A binder for this site has to cope with two kinds of chemistry side by side: a helix rich in leucine, methionine and aromatic rings, and a neighbouring loop of polar side chains and backbone amides. Covering nonpolar surface pays only when the shapes match, and covering a polar group costs energy unless the water it loses is replaced by another partner. The target is a C-type lectin domain-containing protein from the three-toed box turtle, Terrapene carolina triunguis, and the binder is a helical miniprotein of 91 residues. All the structures here are computer predictions, and every outcome comes from scoring their interfaces, not from measurement.

Target sequence: MCSTLCTVGSPNEVSPITQCMQNLLLYFVVLAFDGTITTFGKKMFATNGQEVDFETTLEACKQAGGSIASPRNKGENDAVFSIVRLFNSYTYLGIKGGGIPGKFSFLDGTAINYTNWHAGEPSDIGKENCMEMCTDGAWNGTSCNQYRLTICEF

Starting design: GPAERRRLRRHLETIFRNPRRYPRFVAFLLEQDLSERVARALIRRLRRSDDPAVRRRARKGRGKDDLRAILEDLLENPVDDDDAFERLVAQ

Predicted complex (target, then binder):
């Protein structure tokens, strides 16, 4: 991981040294906490322990070779929730409003069949374009500029 | 793979044994938005440093604000002229 990024890293905007430091932090989190990597089916979910806004989450997951956590069924939701509970931190999900009130989709454009909303959610659309999982595992609408735990899927 | 994970573990252990020798990594950590749980884990690791000044500074730390203060102190009091990070990770 560090060797690959330091010598044959991604051709992106971060330096090889910065990528190596990011990988060391990620691995520290893996060593410090059981359950920082969880799986369900063919998906793996992992966190680097950082709390950042939605756009930064998207970029961090892309740089790691994955995408933002996007649970599509109860099992995947429970896998993400186990990380959220361990860190006691909300996380952004790969779900965004499409500009039409009450209409949400995954970032890849596919329809959402499974949901786990808190009662009364999703709330008013004009102020809440992003979705988060709360520390009880249920979903809220929220603004995209909050700082939330980065959880990626692979 | 497992060989890469073992190498990353060795790098981490070396850095945290004497973190004042790695100011670029300390500065990197200071710039991260770490959760309270990760911050607490980092402080716990710093309490086991070989460097008595680091251990003393980390002894009472609990969370994110304390970690920031610890990391800032490490940057202000380096033990070496040269940052050893690049040499370490080239191994």
């Amino acid at each position: 991981m560090c060797s690959t990024l330091c010598t044959v890293g991604s051709p992106n905007e971060v330096s090889p040294i910065t990528q190596c430091m990011q990988n060391l932090l990620l691995y520290f989190v893996v060593l410090a906490f059981d359950g920082t990597i969880t799986t369900f089916g063919k998906k793996m979910f992992a966190t680097n322990g950082q709390e950042v806004d939605f756009e930064t989450t998207l970029e961090a997951c892309k740089q790691a070779g994955g995408s933002i956590a996007s649970p599509r069924n109860k099992g995947e939701n429970d896998a993400v929730f186990s990380i959220v509970r361990l860190f006691n931190s909300y996380t952004y999900l790969g779900i965004k409003g499409g500009g039409i009130p009450g209409k949400f989709s995954f970032l890849d454009g596919t329809a959402i069949n499974y949901t786990n909303w808190h009662a009364g959610e999703p709330s008013d659309i004009g102020k809440e374009n992003c979705m988060e999982m709360c520390t009880d595992g249920a979903w809220n609408g929220t603004s995209c500029n909050q700082y939330r735990l980065t959880i990626c899927e692979f | 793979g497992p060989a890469e994970r073992r190498r990353l573990r060795r790098h981490l252990e070396t850095i945290f044994r004497n973190p004042r020798r790695y100011p670029r990594f300390v500065a990197f950590l200071l710039e991260q938005d770490l959760s309270e749980r990760v911050a607490r884990a980092l402080i716990r690791r710093l309490r086991r440093s070989d460097d008595p000044a680091v251990r003393r500074r980390a002894r009472k730390g609990r969370g994110k604000d304390d970690l920031r203060a610890i990391l800032e102190d490490l940057l202000e009091n380096p033990v070496d002229d040269d940052d050893a990070f690049e040499r370490l990770v080239a191994q």

Each step alters the template, meaning the best design so far, and is judged against it. Substitutions are always in the binder. The first template is the starting design, which the prediction cannot place reliably on the target.

We begin with F28→M in the binder's second helix, where the phenylalanine has no contacts we can assign yet. The substitution is predicted to be harmful. The binder still has no settled position, so there is no structural explanation for why the flexible thioether does worse than the ring.

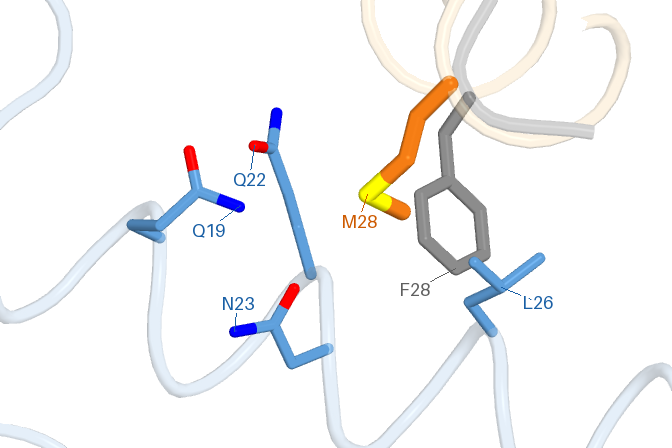
F28→M near target Q19, Q22, N23 and L26, with the old binder laid onto the new pose, the old side chain gray, the new one orange and target residues blue. Each close-up shows one of several predicted models, with close polar atoms joined by dashes; only those that persist from model to model count as bonds in the text.

F28→L replaces the same ring, its partners still unknown, with a branched aliphatic side chain. This variant is inferior by the score and also lacks a dependable pose. Since leucine and methionine are both nonpolar, hydrophobicity alone seems not to be enough here.

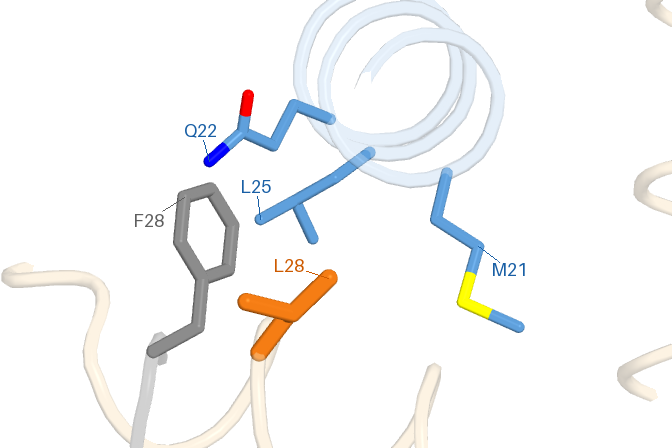
F28→L with target M21, Q22 and L25.

In the first helix, L12→R puts a long cation in place of a leucine that likewise has no established partner. The prediction is that this is harmful, and the docking stays uncertain. A guanidinium group is costly to bury, which could matter if this position faces either the target or the binder's core.

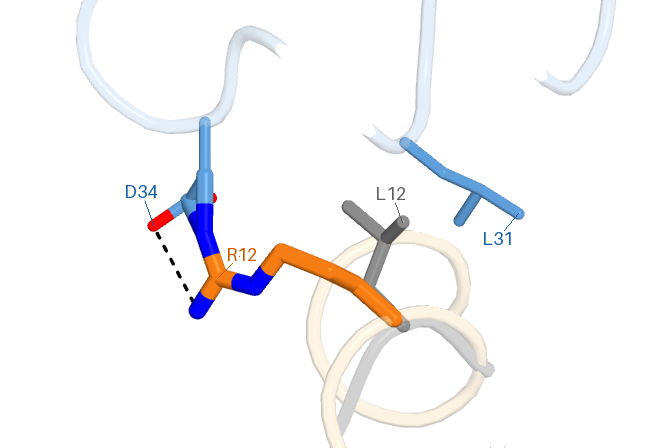
L12→R near target L31 and D34, with the old binder laid onto the new pose.

The next step pairs L12→Y with F16→M, about a turn apart on that helix, neither with known contacts. Together they are inferior by the score. One position gains a ring and the other loses one, but no trustworthy complex emerges, and we cannot say which substitution is responsible.

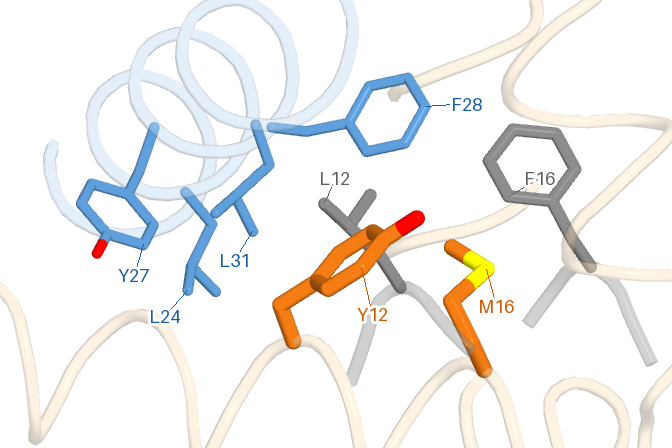
L12→Y and F16→M with target L24, Y27, F28 and L31.

F28→E returns to the unplaced phenylalanine of the second helix and offers a carboxylate. It is predicted to be harmful, with the binder's position again unresolved. The charge may be unwelcome, but the uncharged replacements also fell short, so loss of the ring is the simpler inference.

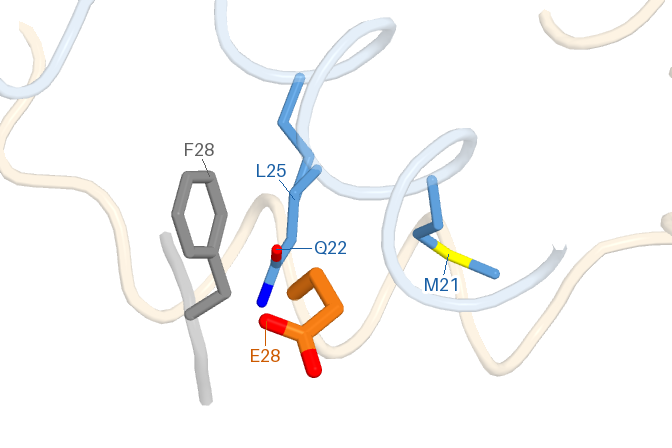
F28→E with target M21, Q22 and L25.

F28→A and L34→A together cut two large side chains down to methyl groups, one in the second helix and one in the loop after it; neither has a defined target contact in the template. By the score, the pair is inferior. No clear pose appears, and while the loss of nonpolar surface is a plausible cause, the two effects cannot be separated.

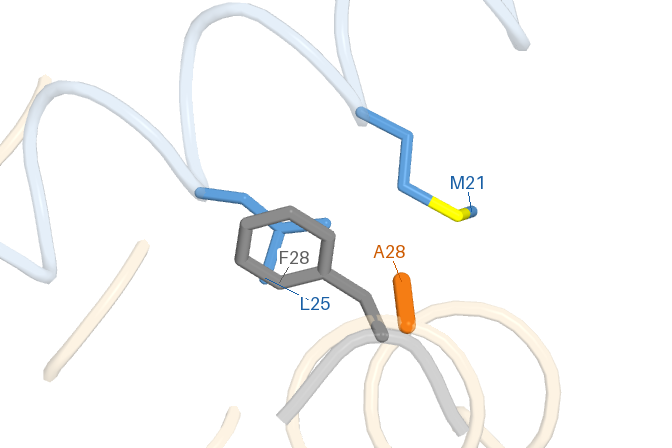
F28→A near target M21 and L25, with the old binder laid onto the new pose.

L12→K tries an amine on a flexible chain at the first-helix leucine, whose partners remain undefined. This is predicted to be harmful, and the binder stays unplaced. Arginine, lysine and, in a paired change, tyrosine all bring a polar end to this position, which hints that it prefers plain hydrocarbon.

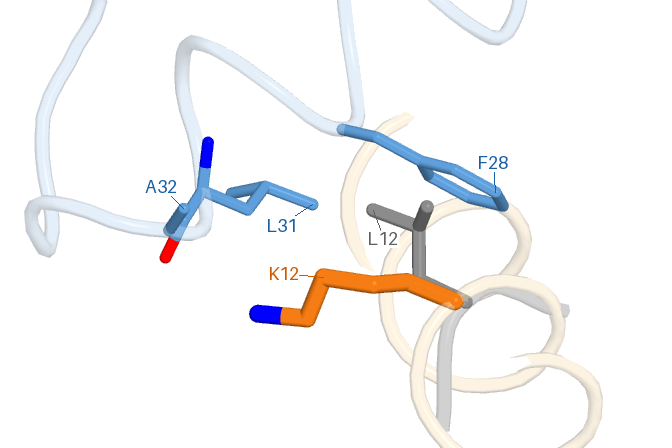
L12→K near target F28, L31 and A32, with the old binder laid onto the new pose.

L42→M moves to the third helix, exchanging a leucine with no assignable contacts for an unbranched side chain of similar volume. The variant is superior by the score and becomes the template. There is now a credible pose, in which binder M42 rests against the ring of target F28. Methionine reaches farther and bends more readily than leucine, and its polarizable sulfur suits an aromatic neighbour, so it may let this helix seat properly.

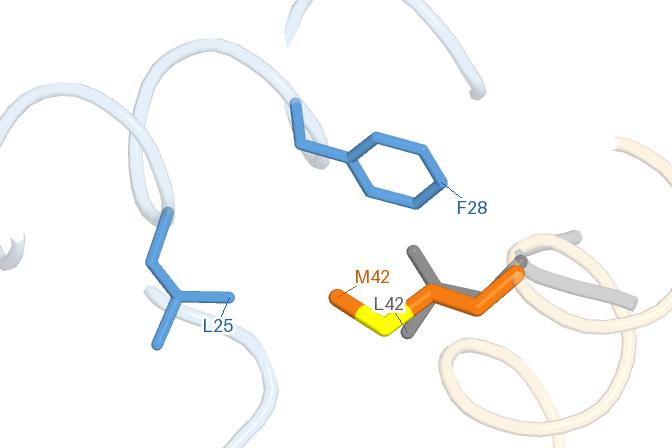
L42→M with target L25 and F28.

Next door, A41→Y enlarges an alanine whose methyl group lies against target F28 and F33. The substitution is predicted to be harmful, and we keep the alanine. The defined pose is lost, probably because the helix runs so close to those target rings that a phenol has nowhere to go.

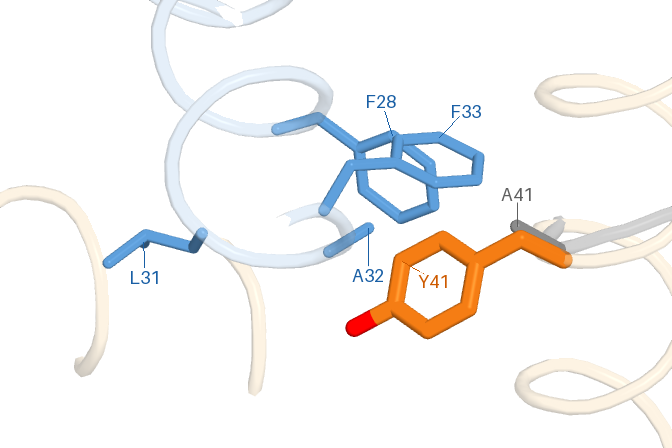
A41→Y near target F28, L31, A32 and F33, with the variant laid onto the earlier design's pose.

L8→F and D33→N come in one step. Binder L8, in the first helix, touches target L5 and Y27; binder D33, in the loop after the second helix, makes a backbone-to-backbone hydrogen bond with target E51 and leans on target V52. The pair is far superior by the score, and both substitutions join M42 in the template.

Binder F8 keeps the leucine's partners and spreads onto target C2, N23 and L24. Binder N33 keeps the backbone pairing, adds a further hydrogen bond to the backbone of target E51, and lies against that residue instead of V52. Elsewhere, binder K64 forms a salt bridge with target E51, while binder S35 gives up a hydrogen bond to the backbone of target G49. The larger ring plausibly covers more of the target helix, and the amide removes a negative charge beside a glutamate while supplying a hydrogen-bond donor. Neither is tested alone, so the credit belongs to the pair.

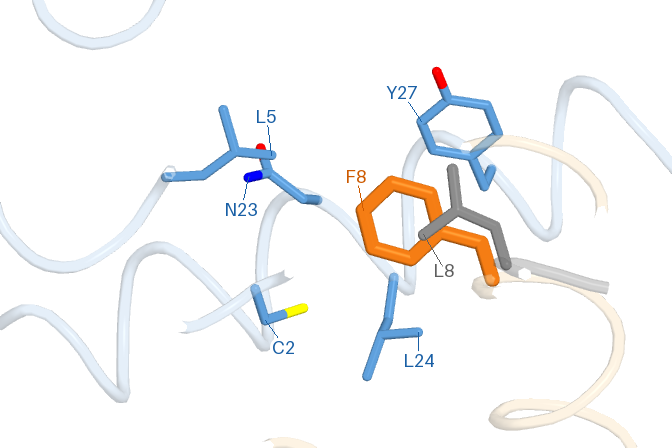
L8→F with target C2, L5, N23, L24 and Y27.

A41→V revisits the alanine that meets target F28 and F33, this time adding a small branch. It is predicted to be harmless, scoring about level with the template, which stays as it is. Valine touches the same rings, and contacts appear between binder Q32 and target L25 and between binder V38 and target F33, without a net gain. There seems to be room for a little extra bulk, though not for a tyrosine.

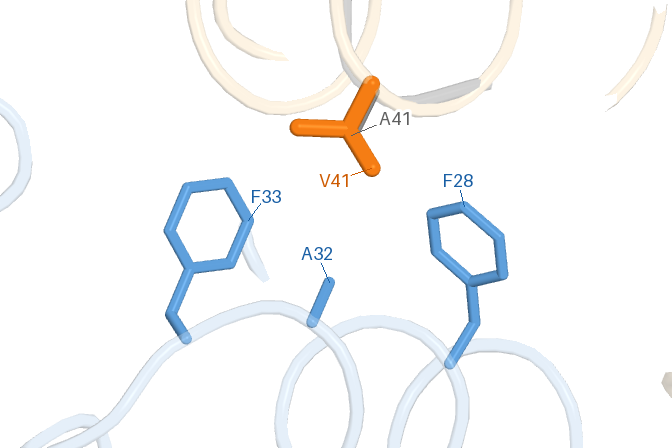
A41→V with target F28, A32 and F33.

R9→Y changes a first-helix arginine that lies along target L31. The variant is far inferior by the score, and the prediction can no longer place it with confidence. A ring might seem a natural match for leucine, but arginine can lay its methylenes on a nonpolar surface while keeping its charge in water, and the stiffer tyrosine may be unable to follow that path.

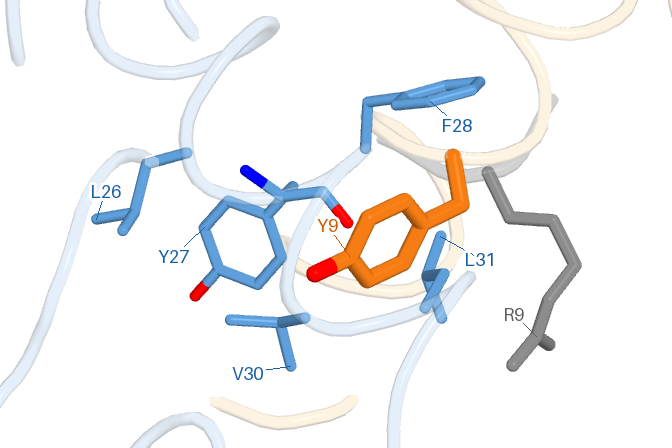
R9→Y near target L26, Y27, F28, V30 and L31, with the variant laid onto the earlier design's pose.

S35→D alters the loop just before the third helix, where the serine pairs backbone to backbone with target G49 and sits against target E51. This is predicted to be very harmful, and the pose becomes unreliable. The likely trouble is a carboxylate brought up to the target's glutamate, where the two charges would repel and both would lose water.

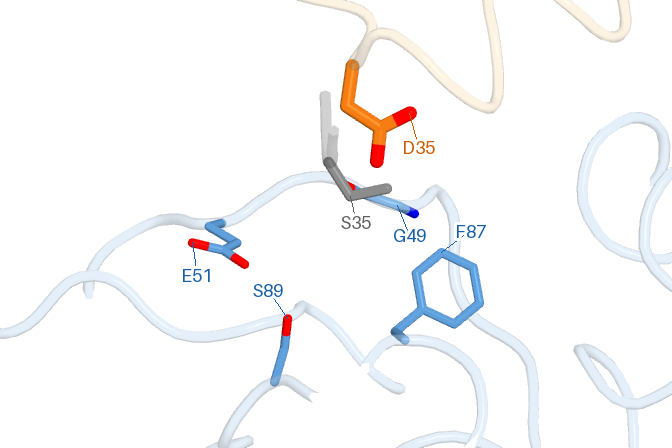
S35→D with target G49, E51, F87 and S89.

With A41→P, the small side chain against target F28 and F33 becomes a ring closed onto its own backbone. The result is far inferior by the score. Proline still touches both phenylalanines and adds target A32, and binder R37 now reaches target L86, so the contacts do not explain the drop. A reasonable guess is strain in the third helix, since proline lacks the amide hydrogen needed for helical hydrogen bonding.

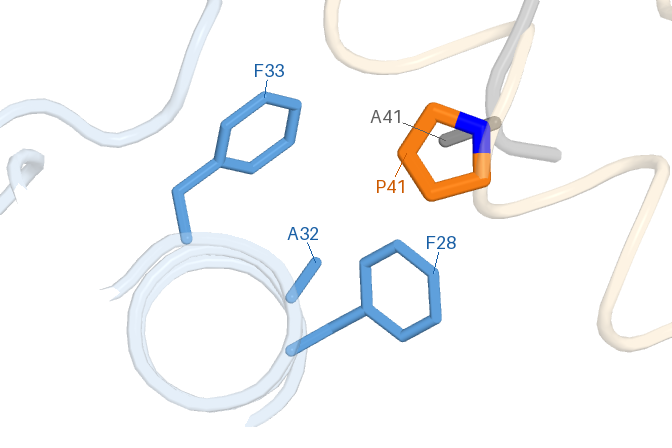
A41→P with target F28, A32 and F33.

Q32→Y replaces a loop glutamine that rests on target Q50 and hydrogen-bonds to it. The substitution is predicted to be strongly harmful, leaving no convincing pose. Glutamine is slender and can both donate and accept hydrogen bonds; tyrosine holds its hydroxyl beyond a rigid ring, and may crowd the spot where the two loops meet.

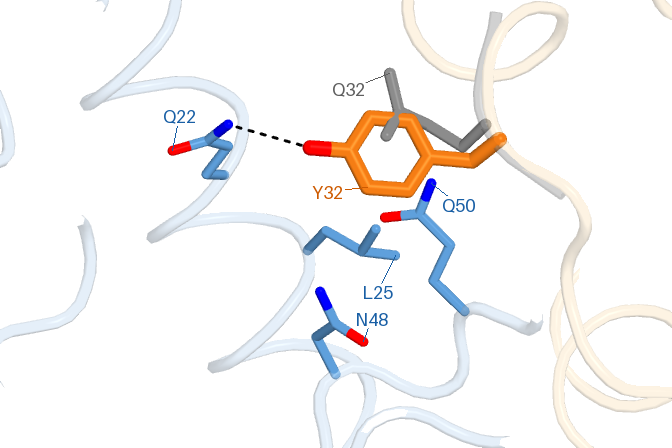
Q32→Y with target Q22, L25, N48 and Q50.

I15→R concerns a first-helix isoleucine that only grazes target L24. By the score it is far inferior, and the binder loses its defined position. So light a contact hardly accounts for that. Perhaps the isoleucine supports the binder's own fold, or the arginine carries a charge into nonpolar surroundings.

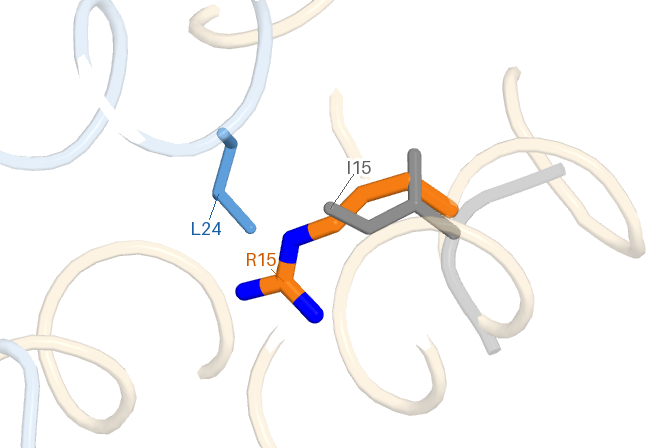
I15→R near target L24, with the variant laid onto the earlier design's pose.

F28→V tests the second-helix phenylalanine in a template where its partners are visible: it lies across target M21, Q22 and L25. The change is predicted to be very harmful, and the docking turns uncertain. Valine is probably too short to cover that patch, and it is a poorer helix former. Methionine, leucine and glutamate also did worse in the starting design, as did alanine in a pair, which suggests that the broad, flat ring is what this position needs.

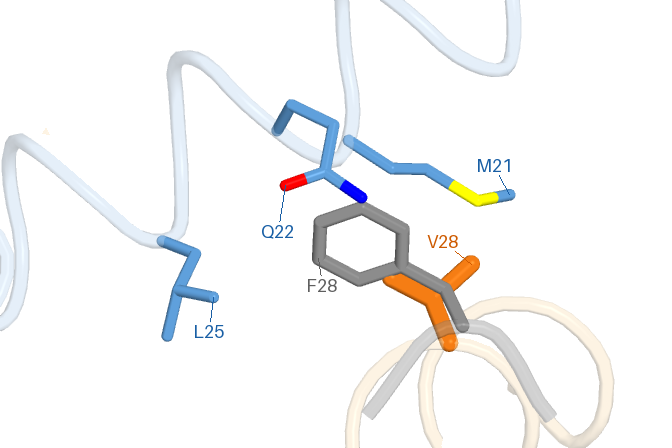
F28→V with target M21, Q22 and L25.

R57→L, in the fourth helix, removes the charge from a residue that has no consistent contact with the target. It is predicted to be helpful, and the variant becomes the template. The leucine makes no lasting contact either, but the interface shifts. Binder Q32 moves its packing from target Q50 to L25, binder S35 regains its hydrogen bond to the backbone of target G49, and binder R45 settles against target F28. Meanwhile binder N33 no longer lies against target E51, though its hydrogen bonds persist, and the salt bridge from binder K64 is gone. The effect is presumably indirect, perhaps through the packing of the binder's helices.

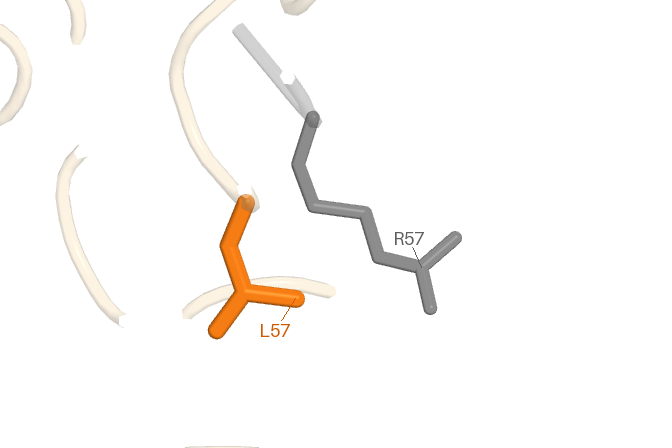
R57→L, with no target residue close enough to be drawn.

The best design of the run therefore carries L8→F, D33→N, L42→M and R57→L. It is far superior to the start by the score, and its interface is predicted with confidence, although whether it really binds is unknown.

Final design: GPAERRRFRRHLETIFRNPRRYPRFVAFLLEQNLSERVARAMIRRLRRSDDPAVRRLARKGRGKDDLRAILEDLLENPVDDDDAFERLVAQ

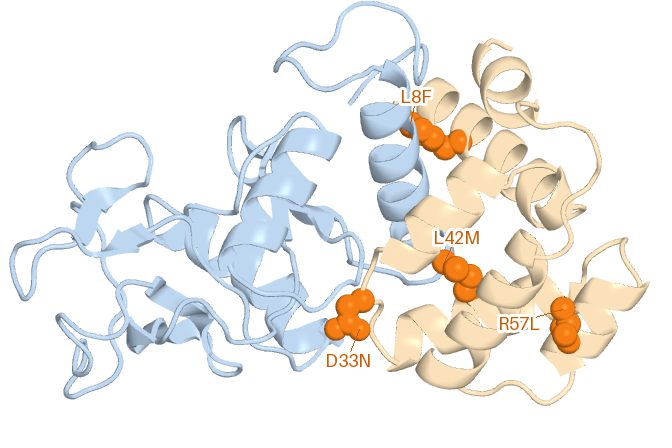
The whole final complex, with the target pale blue, the binder pale orange and the side chains that differ from the start as orange spheres.

What the predictions favor is close-fitting nonpolar cover along the target helix. Target F28 is the hub, surrounded by binder L12, F16, V38, A41, M42 and R45. Here methionine is preferred to leucine at binder position 42, leucine to a cation at 12, and something small, alanine or valine, at 41. Farther along, the favored design has phenylalanine at binder position 8 against target N23, L24 and Y27, phenylalanine at 28 across target M21, Q22 and L25, and a flexible arginine at 9 beside target L31. Binder F25, F85 and V89 extend the cover toward target M21, I17 and C20, though these positions were never varied.

At the target's loop, the predictions favor compact, neutral polar residues: binder N33 and S35 hydrogen-bond to the backbone of target E51 and G49, with glutamine retained at binder position 32. The things to avoid in the binder are an acid beside target E51, tyrosine at 9, 32 or 41, proline at 41, a positive charge at 12 or 15, and loss of the ring at 28. Positions off the interface deserve attention too, since leucine at binder position 57 improves the predicted complex without itself holding on to the target.